# Varying a nanobody against ribosomal protein uS9

The nanobody covers a largely helical patch of small ribosomal subunit protein uS9, where leucine, proline and alanine side chains lie among acidic residues and exposed backbone. All structures here, and every gain or loss in binding, come from computation rather than experiment.

Target sequence: MTQAASSQRAVYWGTGRRKTAVARVRLVPGTGKLIINDRPGDQYLQYQEALLASVKAPLELLGLENSYDILVRAHGGGVHGQADAIKLGVARALCEVDPANRGPLKTEGYLKRDPRAVERKKYGLRKARKAPQYSKR

Starting binder: EVQLVESGGGLVQPGGSLTLSCAASGFTFSSNNMAWYRQAPGKKRELVAFISYKGKINYMDSVKGRFTISRDNAKNSVYLQMNSLRAEDTAVYYCAAFLKGEKRTSWGQGTLVTVSS

The predicted pose of the binder on its target:
């Protein structure tokens, strides 16, 4: 069976990292709600307008801020690091929505990764052979 | 009904110039972000230039200083001035609209630009 339109209720995933903060982001069709770790996102981000605007900025760039709910599971780091991780996760999820979104998101800098988080893929690393199971985080 | 119609493509020698135009209809042009993309044979479609409804502009690195995007809200049109053209700029160029509330980018039919001696 071939169904080009079977993704009407699709979930779009993106993971973001900033320092030790990690955020797994789901974009689902919705009205612009932000839920982080099962809490209202404004409460989770301590009602800091700058952080709330930051996590929504990738959606606003593309005119989608009222088309999706942002559902997040975050851990590690502080609230500012988690907000940065969420922003990256949202941007990555938007690339799954439509590949054309990558260009504008990249040129605005929303797809920039924390270099330290990327370089920290060395858990279990030894000088001989690399065999770490990174996906087991 | 959204329509984006590109024009201005053609054959040009290296170092030459072309101006691409995109006439838009079927939506409130002044409230939406616009862009030019291109697709060369065998390559993925890539952003060339982006212009927001507030006038913020971004370019891909390889065209900075050579290409200029602009918009005219009175004519519902977006333009791409291409100068100092190189063979690597050969591609089909597409006008794109990021319509508020629309999940998929709206595309024009494309206009071919060939840069060759």
């Amino acid at each position: 069976m071939t169904q080009a339109a079977s993704s009407q209720r699709a979930v779009y995933w993106g993971t973001g990292r900033r320092k030790t903060a990690v955020a797994r982001v789901r974009l689902v069709p919705g009205t612009g709600k932000l839920i982080i770790n099962d809490r209202p996102g404004d409460q989770y981000l301590q009602y800091q307008e700058a952080l709330l605007a930051s996590v929504k900025a990738p959606l606003e760039l593309l005119g989608l801020e009222n088309s999706y709910d942002i559902l997040v599971r975050a851990h590690g780091g502080g609230v500012h690091g988690q907000a940065d991780a969420i922003k990256l996760g949202v941007a990555r999820a938007l690339c799954e929505v439509d590949p054309a979104n990558r260009g504008p998101l990249k040129t605005e800098g929303y797809l920039k990764r924390d270099p330290r988080a990327v370089e920290r893929k060395k858990y279990g690393l030894r000088k001989a052979r690399k065999a770490p199971q990174y996906s087991k985080r | 009904e959204v329509q984006l119609v590109e024009s201005g493509g053609g054959l040009v020698q290296p170092g030459g110039s072309l101006t691409l135009s995109c006439a838009a209809s079927g939506f409130t042009f002044s409230s939406n972000n616009m862009a030019w993309y291109r697709q060369a044979p065998g390559k993925k479609r890539e952003l060339v230039a982006f212009i927001s409804y507030k006038g913020k502009i971004n370019y891909m690195d390889s065209v900075k200083g050579r290409f200029t995007i602009s918009r005219d809200n009175a004519k519902n049109s977006v333009y791409l001035q291409m100068n100092s053209l190189r063979a690597e700029d050969t591609a089909v160029y597409y006008c794109a609209a990021f319509l508020k509330g629309e999940k998929r980018t709206s595309w024009g039919q494309g206009t071919l630009v060939t840069v060759s001696s």

Numbering runs sequentially along each chain, not by an antibody scheme. Each step mutates the parent sequence, the best binder up to that point.

## Step 1: R104I and T105I

Q: In CDR3, R104 hydrogen-bonds to the backbone of target V97 and touches target D98, which the binder's T105 holds through two hydrogen bonds. What happens if both become isoleucine?

A: The variant is far less likely to bind, by the model, and is set aside. No reliable pose emerges. Losing polar groups beside an aspartate may be the cause, though the two mutations cannot be separated.

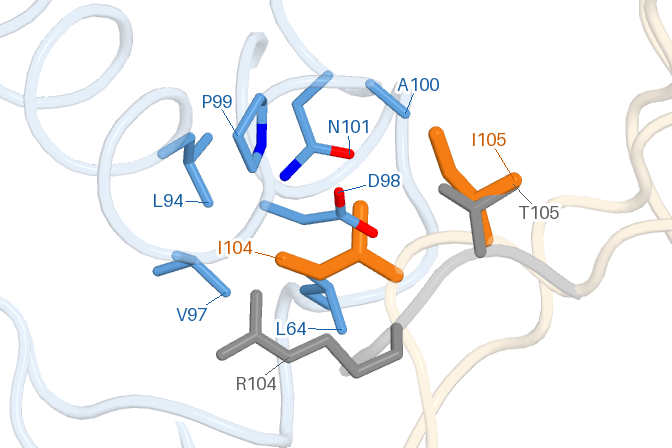
R104I and T105I near target V97, D98 and A100, with old side chains gray, new ones orange and target residues blue. Throughout, dashed lines are the polar contacts of just the one model drawn; the discussion ignores those that don't recur across predictions.

## Step 2: F50N and K100Y

Q: F50 in CDR2 rests on target L61 and P104, while K100 in CDR3 touches target G63. How do asparagine and tyrosine fare in their places?

A: The pair ranks far worse and is dropped. The binder cannot be placed with confidence. A small amide probably suits leucine and proline poorly, but K100Y may also contribute.

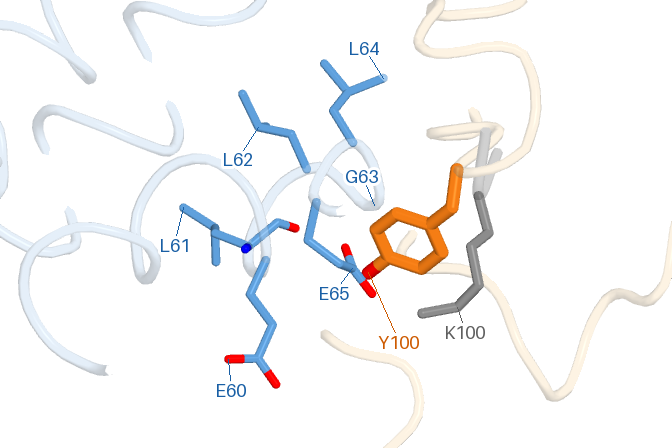
K100Y beside the target stretch from E60 to E65.

## Step 3: N33V

Q: N33 in CDR1 hydrogen-bonds to the backbone of target L61. What does valine do here?

A: It gives a far better predicted binder, which becomes the parent sequence. V33 lies against target L62. Binder F50 gains contact with target E108, binder Y53 reaches target G63, and binder K54 forms a salt bridge with target E60, while some packing on target A100 and Y68 is lost. Removing a polar amide from beside two leucines plausibly lets the surfaces settle together.

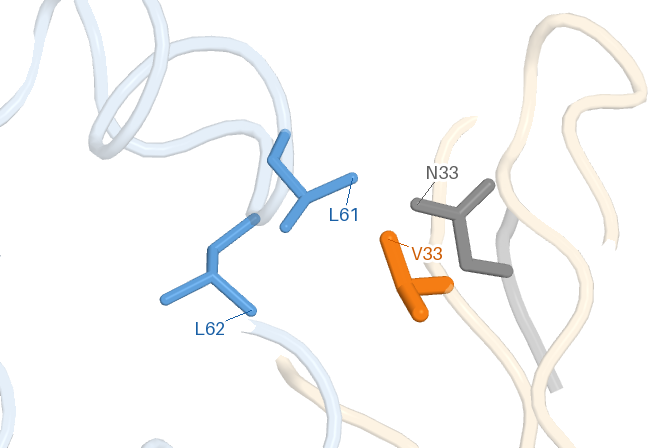
N33V with target L61 and L62.

## Step 4: V33G and I57R

Q: Binder V33 touches target L62, whereas I57 in CDR2 has no lasting contact. What follows from glycine and arginine, respectively?

A: The ranking hardly moves, so the parent sequence stays. Neither new residue engages the target, and binder F50 shifts its contact from target E108 to L62. This suggests that removing asparagine mattered more than adding valine.

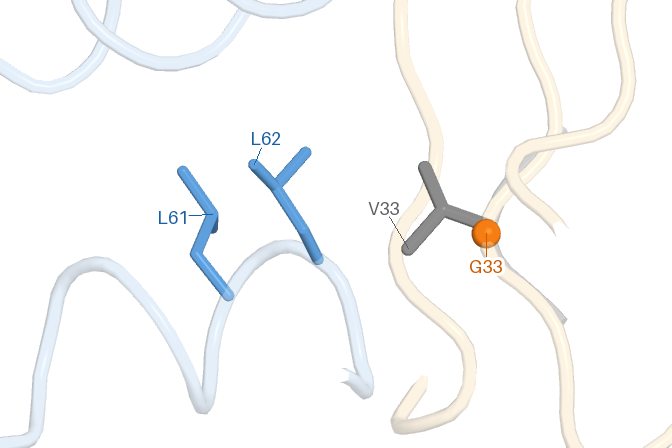
V33G next to target L61 and L62.

## Step 5: F50S

Q: The ring of binder F50 spans target L61, P104 and E108. How does serine compare?

A: The modelled interface deteriorates sharply, leaving no dependable pose, and F50 is retained. A short, polar side chain probably leaves the target's leucine and proline uncovered.

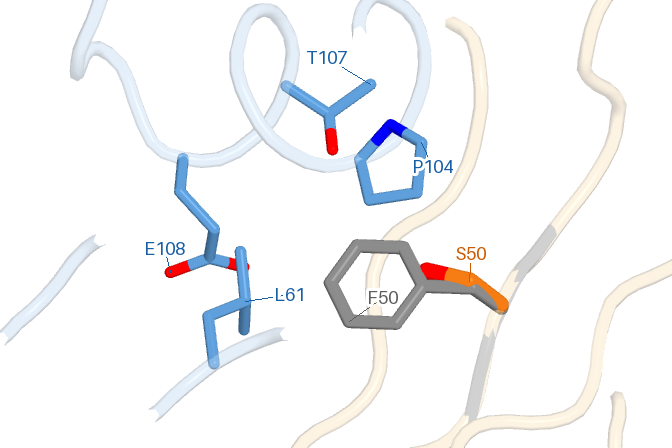
F50S facing target L61, P104, T107 and E108.

## Step 6: F98M

Q: F98 in CDR3 sits against target L62, A100, N101 and P104. What changes with methionine?

A: Predicted binding is about the same, and the mutation is not kept. M98 still touches target A100 and P104, and binder K100 picks up target G63. A flexible hydrophobic chain seems able to stand in for this ring.

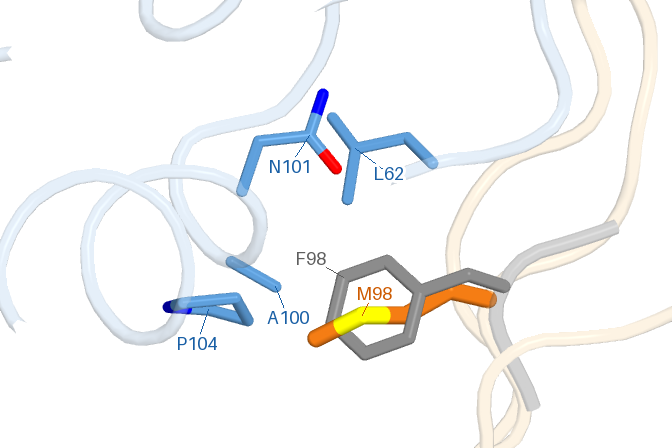
F98M among target L62, A100, N101 and P104.

## Step 7: F50H

Q: Histidine offers a different ring where binder F50 meets target L61, P104 and E108. How does it rank?

A: Far worse, so the parent sequence stands. No trustworthy pose is found. Histidine is smaller and more polar than phenylalanine, which suggests that aromatic character alone is not enough.

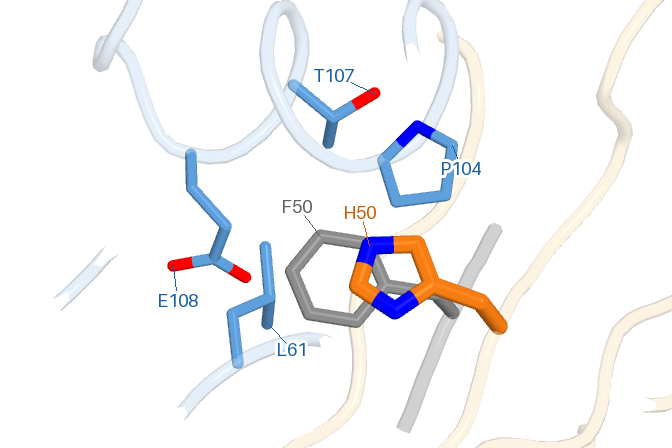
F50H near target L61, P104, T107 and E108.

## Step 8: F50T and G101H

Q: Binder F50 covers target L61, P104 and E108, and the backbone of G101 in CDR3 hydrogen-bonds to target S67. What do threonine and histidine bring?

A: The result is a much poorer predicted binder, with no settled placement, and it is discarded. Threonine may cover too little surface, and histidine may restrict a loop shape that glycine allows. Their shares are unknown.

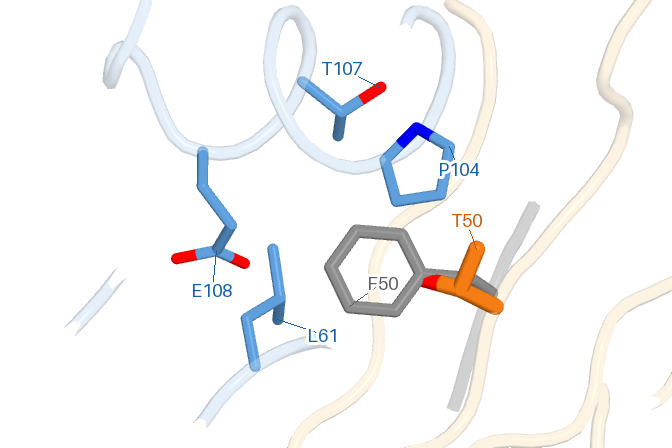
F50T with target L61, P104, T107 and E108.

## Step 9: N58L

Q: N58 in CDR2 touches target T107 and hydrogen-bonds to its backbone and to target E108. What is the effect of leucine?

A: The modelled interface improves, and N58L joins the parent sequence. L58 lies across target P104, T107 and E108, although binder F50, Y53 and K56 each give up a contact. Nonpolar packing that extends to the proline appears to outweigh hydrogen bonds that water could also supply.

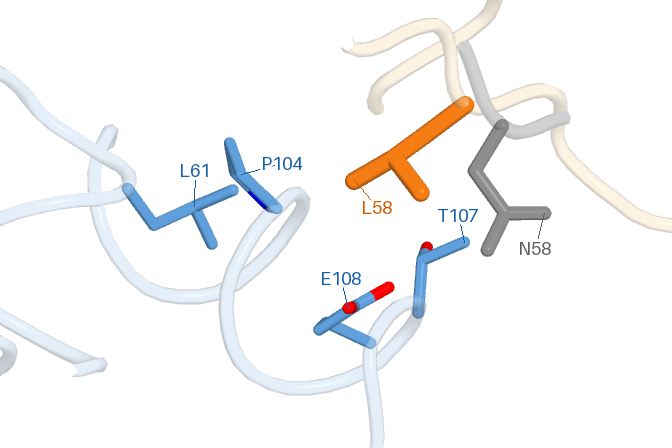
N58L beside target L61, P104, T107 and E108.

## Step 10: F50I and R104M

Q: Binder F50 contacts target L61 and P104, while binder R104 only grazes target D98. How do isoleucine and methionine perform?

A: Together they rank far worse, and neither is kept. I50 reaches only target P104, M104 leans on target D98, and the pose shifts, costing binder L58 and F98 a contact each. Given the other results at position 50, losing the broad ring is the likelier cause, though it is not isolated here.

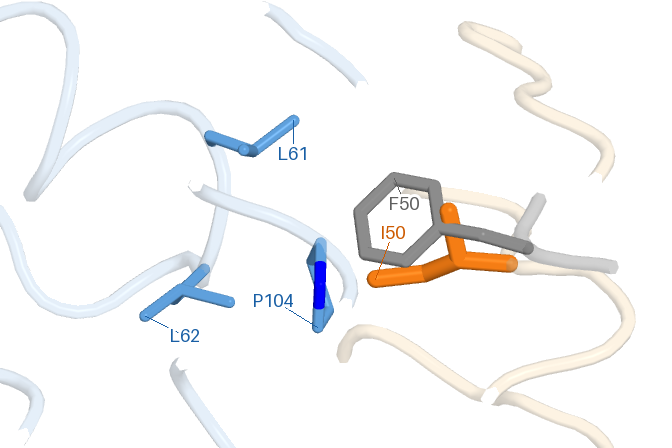
F50I facing target L61, L62 and P104.

## Step 11: K103R

Q: K103 in CDR3 now makes no persistent contact with the target. Does arginine make a difference?

A: The variant is about as likely to bind, by the model, and lysine stays. R103 also finds no steady partner, so the same charge in a different shape probably changes little.

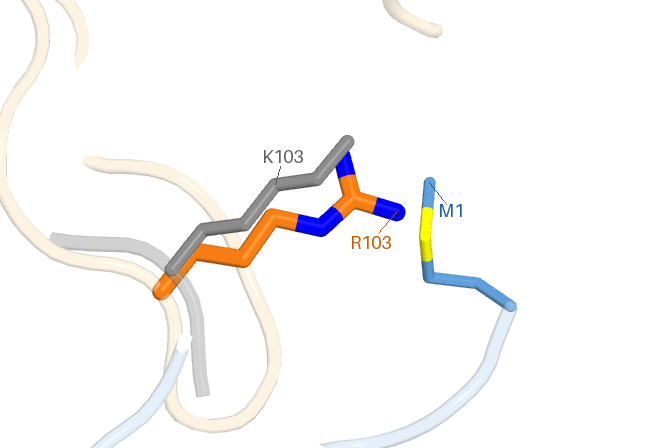
K103R shown with target M1.

## Step 12: F50V

Q: What happens when valine replaces binder F50 over target L61 and P104?

A: Binding becomes far less likely, by the model, and the parent sequence is unchanged. The prediction yields no convincing pose. Valine is nonpolar but short, so this site seems to need reach and breadth as well as hydrophobicity.

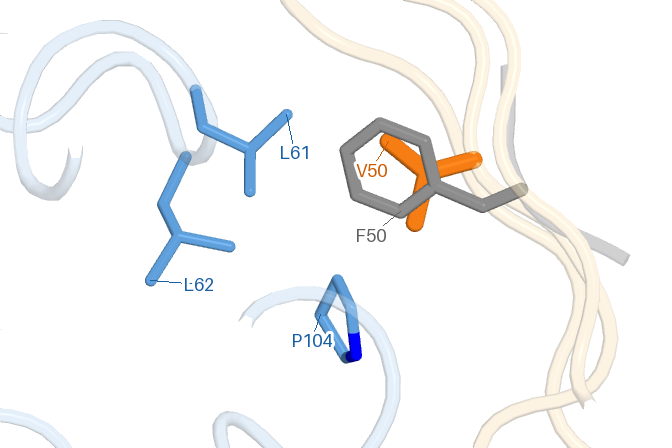
F50V near target L61, L62 and P104.

## Step 13: S52N

Q: S52 in CDR2 has no steady partner on the target. How does asparagine fare?

A: It ranks about level with the parent sequence and is not adopted. N52 hydrogen-bonds to the backbone of target L61, while binder F50 and Y53 gain contact with target L62 and G63, respectively. These additions may only repay the cost of taking an amide out of water.

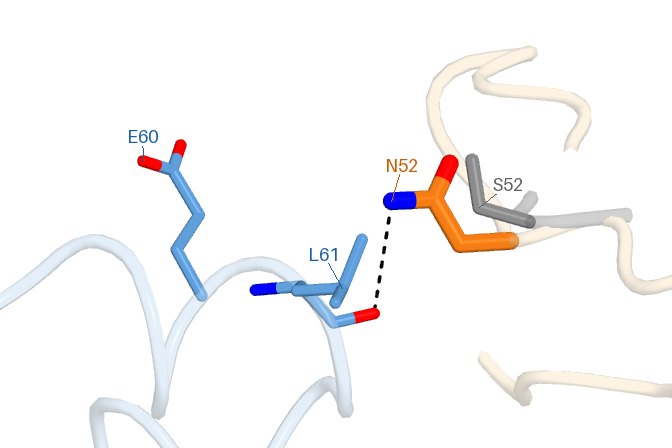
S52N beside target E60 and L61.

## Step 14: V33A and K54Y

Q: Binder V33 touches target L62, and K54 in CDR2 forms a salt bridge with target E60. What comes of alanine and tyrosine at these positions?

A: This is a better predicted binder, and both mutations are carried forward. A33 still meets target L62, and Y54 lies against target E60. Binder F50 and Y53 gain target L62 and G63, while binder F98 loses target N101. Alanine may make room for its neighbours, and tyrosine may offer more surface than lysine, but neither can be credited alone.

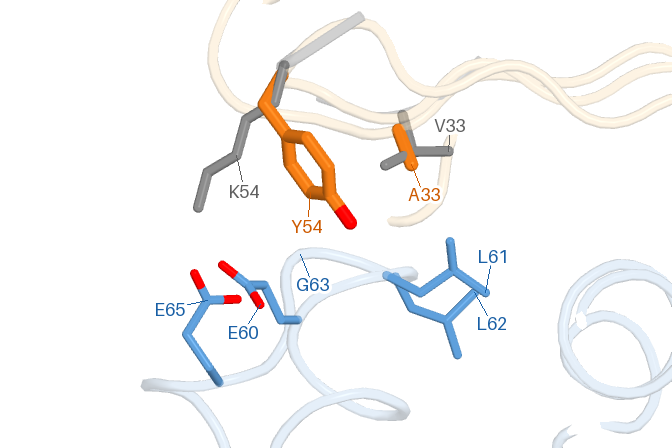
V33A and K54Y with target E60, L61, L62, G63 and E65.

## Step 15: L58H

Q: Binder L58 now touches target L61, P104, T107 and E108. How does histidine compare?

A: The modelled interface deteriorates greatly, so leucine remains. No pose is reliable. Since polar asparagine was tolerated earlier, the trouble may be histidine's rigid bulk as much as its polarity.

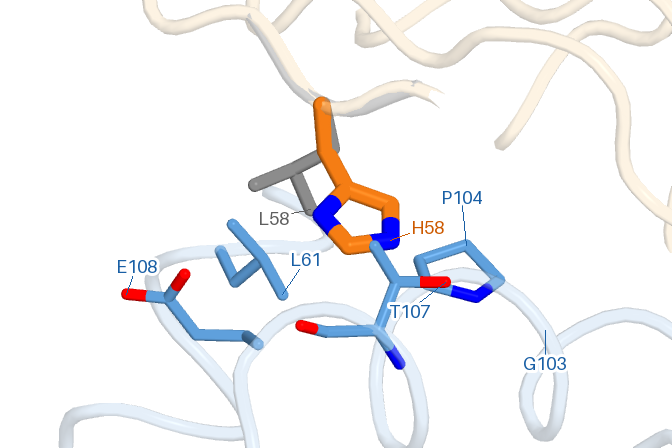
L58H among target L61, G103, P104, T107 and E108.

## Step 16: R104G

Q: Binder R104 brushes target V97, D98 and P99. What if its side chain is removed?

A: The ranking is essentially unchanged, and so the parent sequence is retained. G104 makes only glancing contact with target D98. Arginine looks dispensable in this background, which points toward T105I in step 1 without clearing isoleucine at binder position 104.

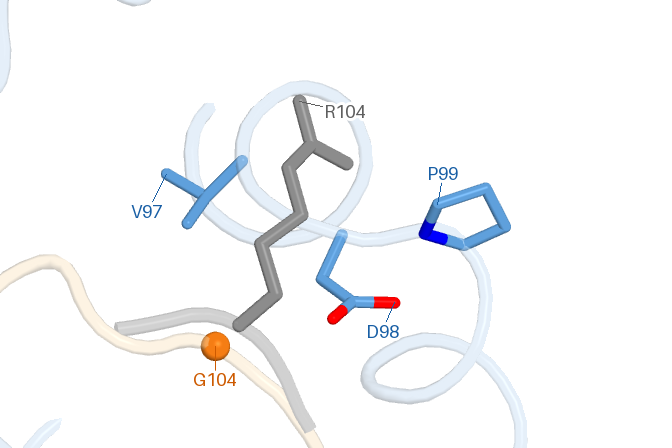
R104G next to target V97, D98 and P99.

## Step 17: S52D

Q: Binder S52 lightly touches target L61. What does aspartate do there?

A: The variant ranks far worse and is dropped. It adopts a different pose, with D52 hydrogen-bonded to target Y12. Similarly sized asparagine was tolerated, so charge is the likely cause, perhaps through repulsion from target E60.

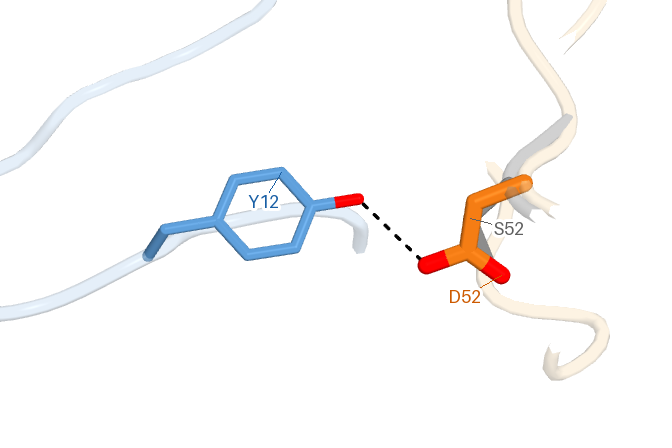
S52D shown with target Y12.

## Step 18: K56Y

Q: K56 in CDR2 lies along target L61 and E108 and forms a salt bridge with the glutamate. How does tyrosine fare?

A: It makes a poorer predicted binder, and lysine is kept. Y56 touches both residues, but a hydrogen bond replaces the salt bridge, and binder A33 loses target L62. Charge pairing probably counts for more here than a ring's surface.

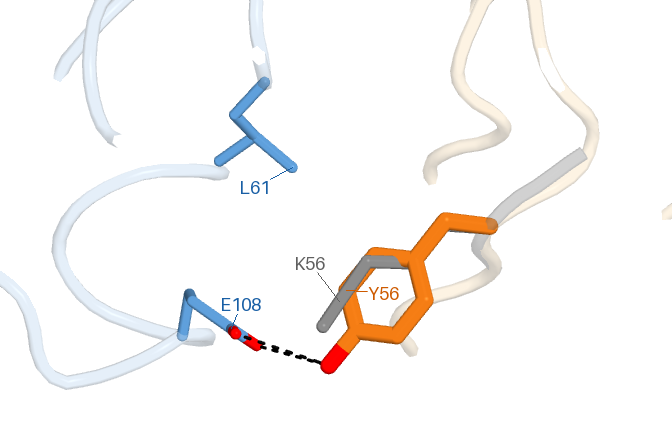
K56Y beside target L61 and E108.

## The resulting design

The best design comes from step 14. It carries N33A, K54Y and N58L relative to the start, ranks far better, and has a confidently predicted interface.

Final sequence: EVQLVESGGGLVQPGGSLTLSCAASGFTFSSNAMAWYRQAPGKKRELVAFISYYGKILYMDSVKGRFTISRDNAKNSVYLQMNSLRAEDTAVYYCAAFLKGEKRTSWGQGTLVTVSS

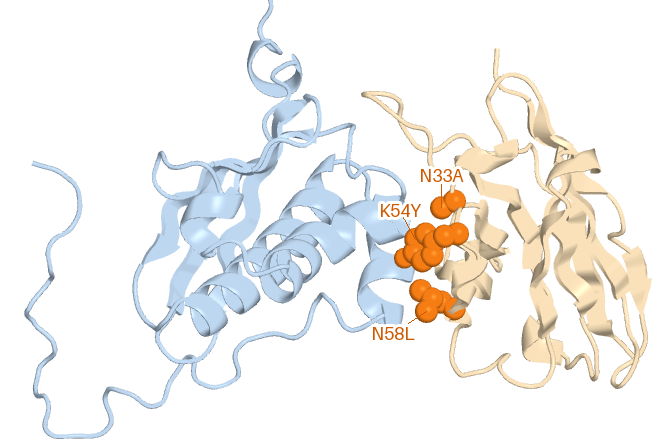
The whole final complex, with the target pale blue, the binder pale orange and side chains that differ from the start as orange spheres.

## What this target wants from a binder

The predictions favor a hydrophobic core over target L61, L62 and P104. On the binder, that means phenylalanine at 50, for which no tested substitute sufficed, leucine at 58, and a large nonpolar residue such as phenylalanine or methionine at 98. Position 33 does best with a small residue lacking a polar side chain.

Around this core, the predictions favor binder K56 paired with target E108, and binder Y54, tested only alongside A33, against target E60. In the modelled complex, CDR3 also hydrogen-bonds to target G63, S67 and D98 through binder K100, G101 and T105, and framework Y37, L47 and W107 meet the target helix from A100 to P104. None of these CDR3 and framework contacts was tested alone.

The computed results argue against a smaller or more polar residue at binder position 50, histidine at 58, negative charge at 52, and trading the lysine at 56 for tyrosine.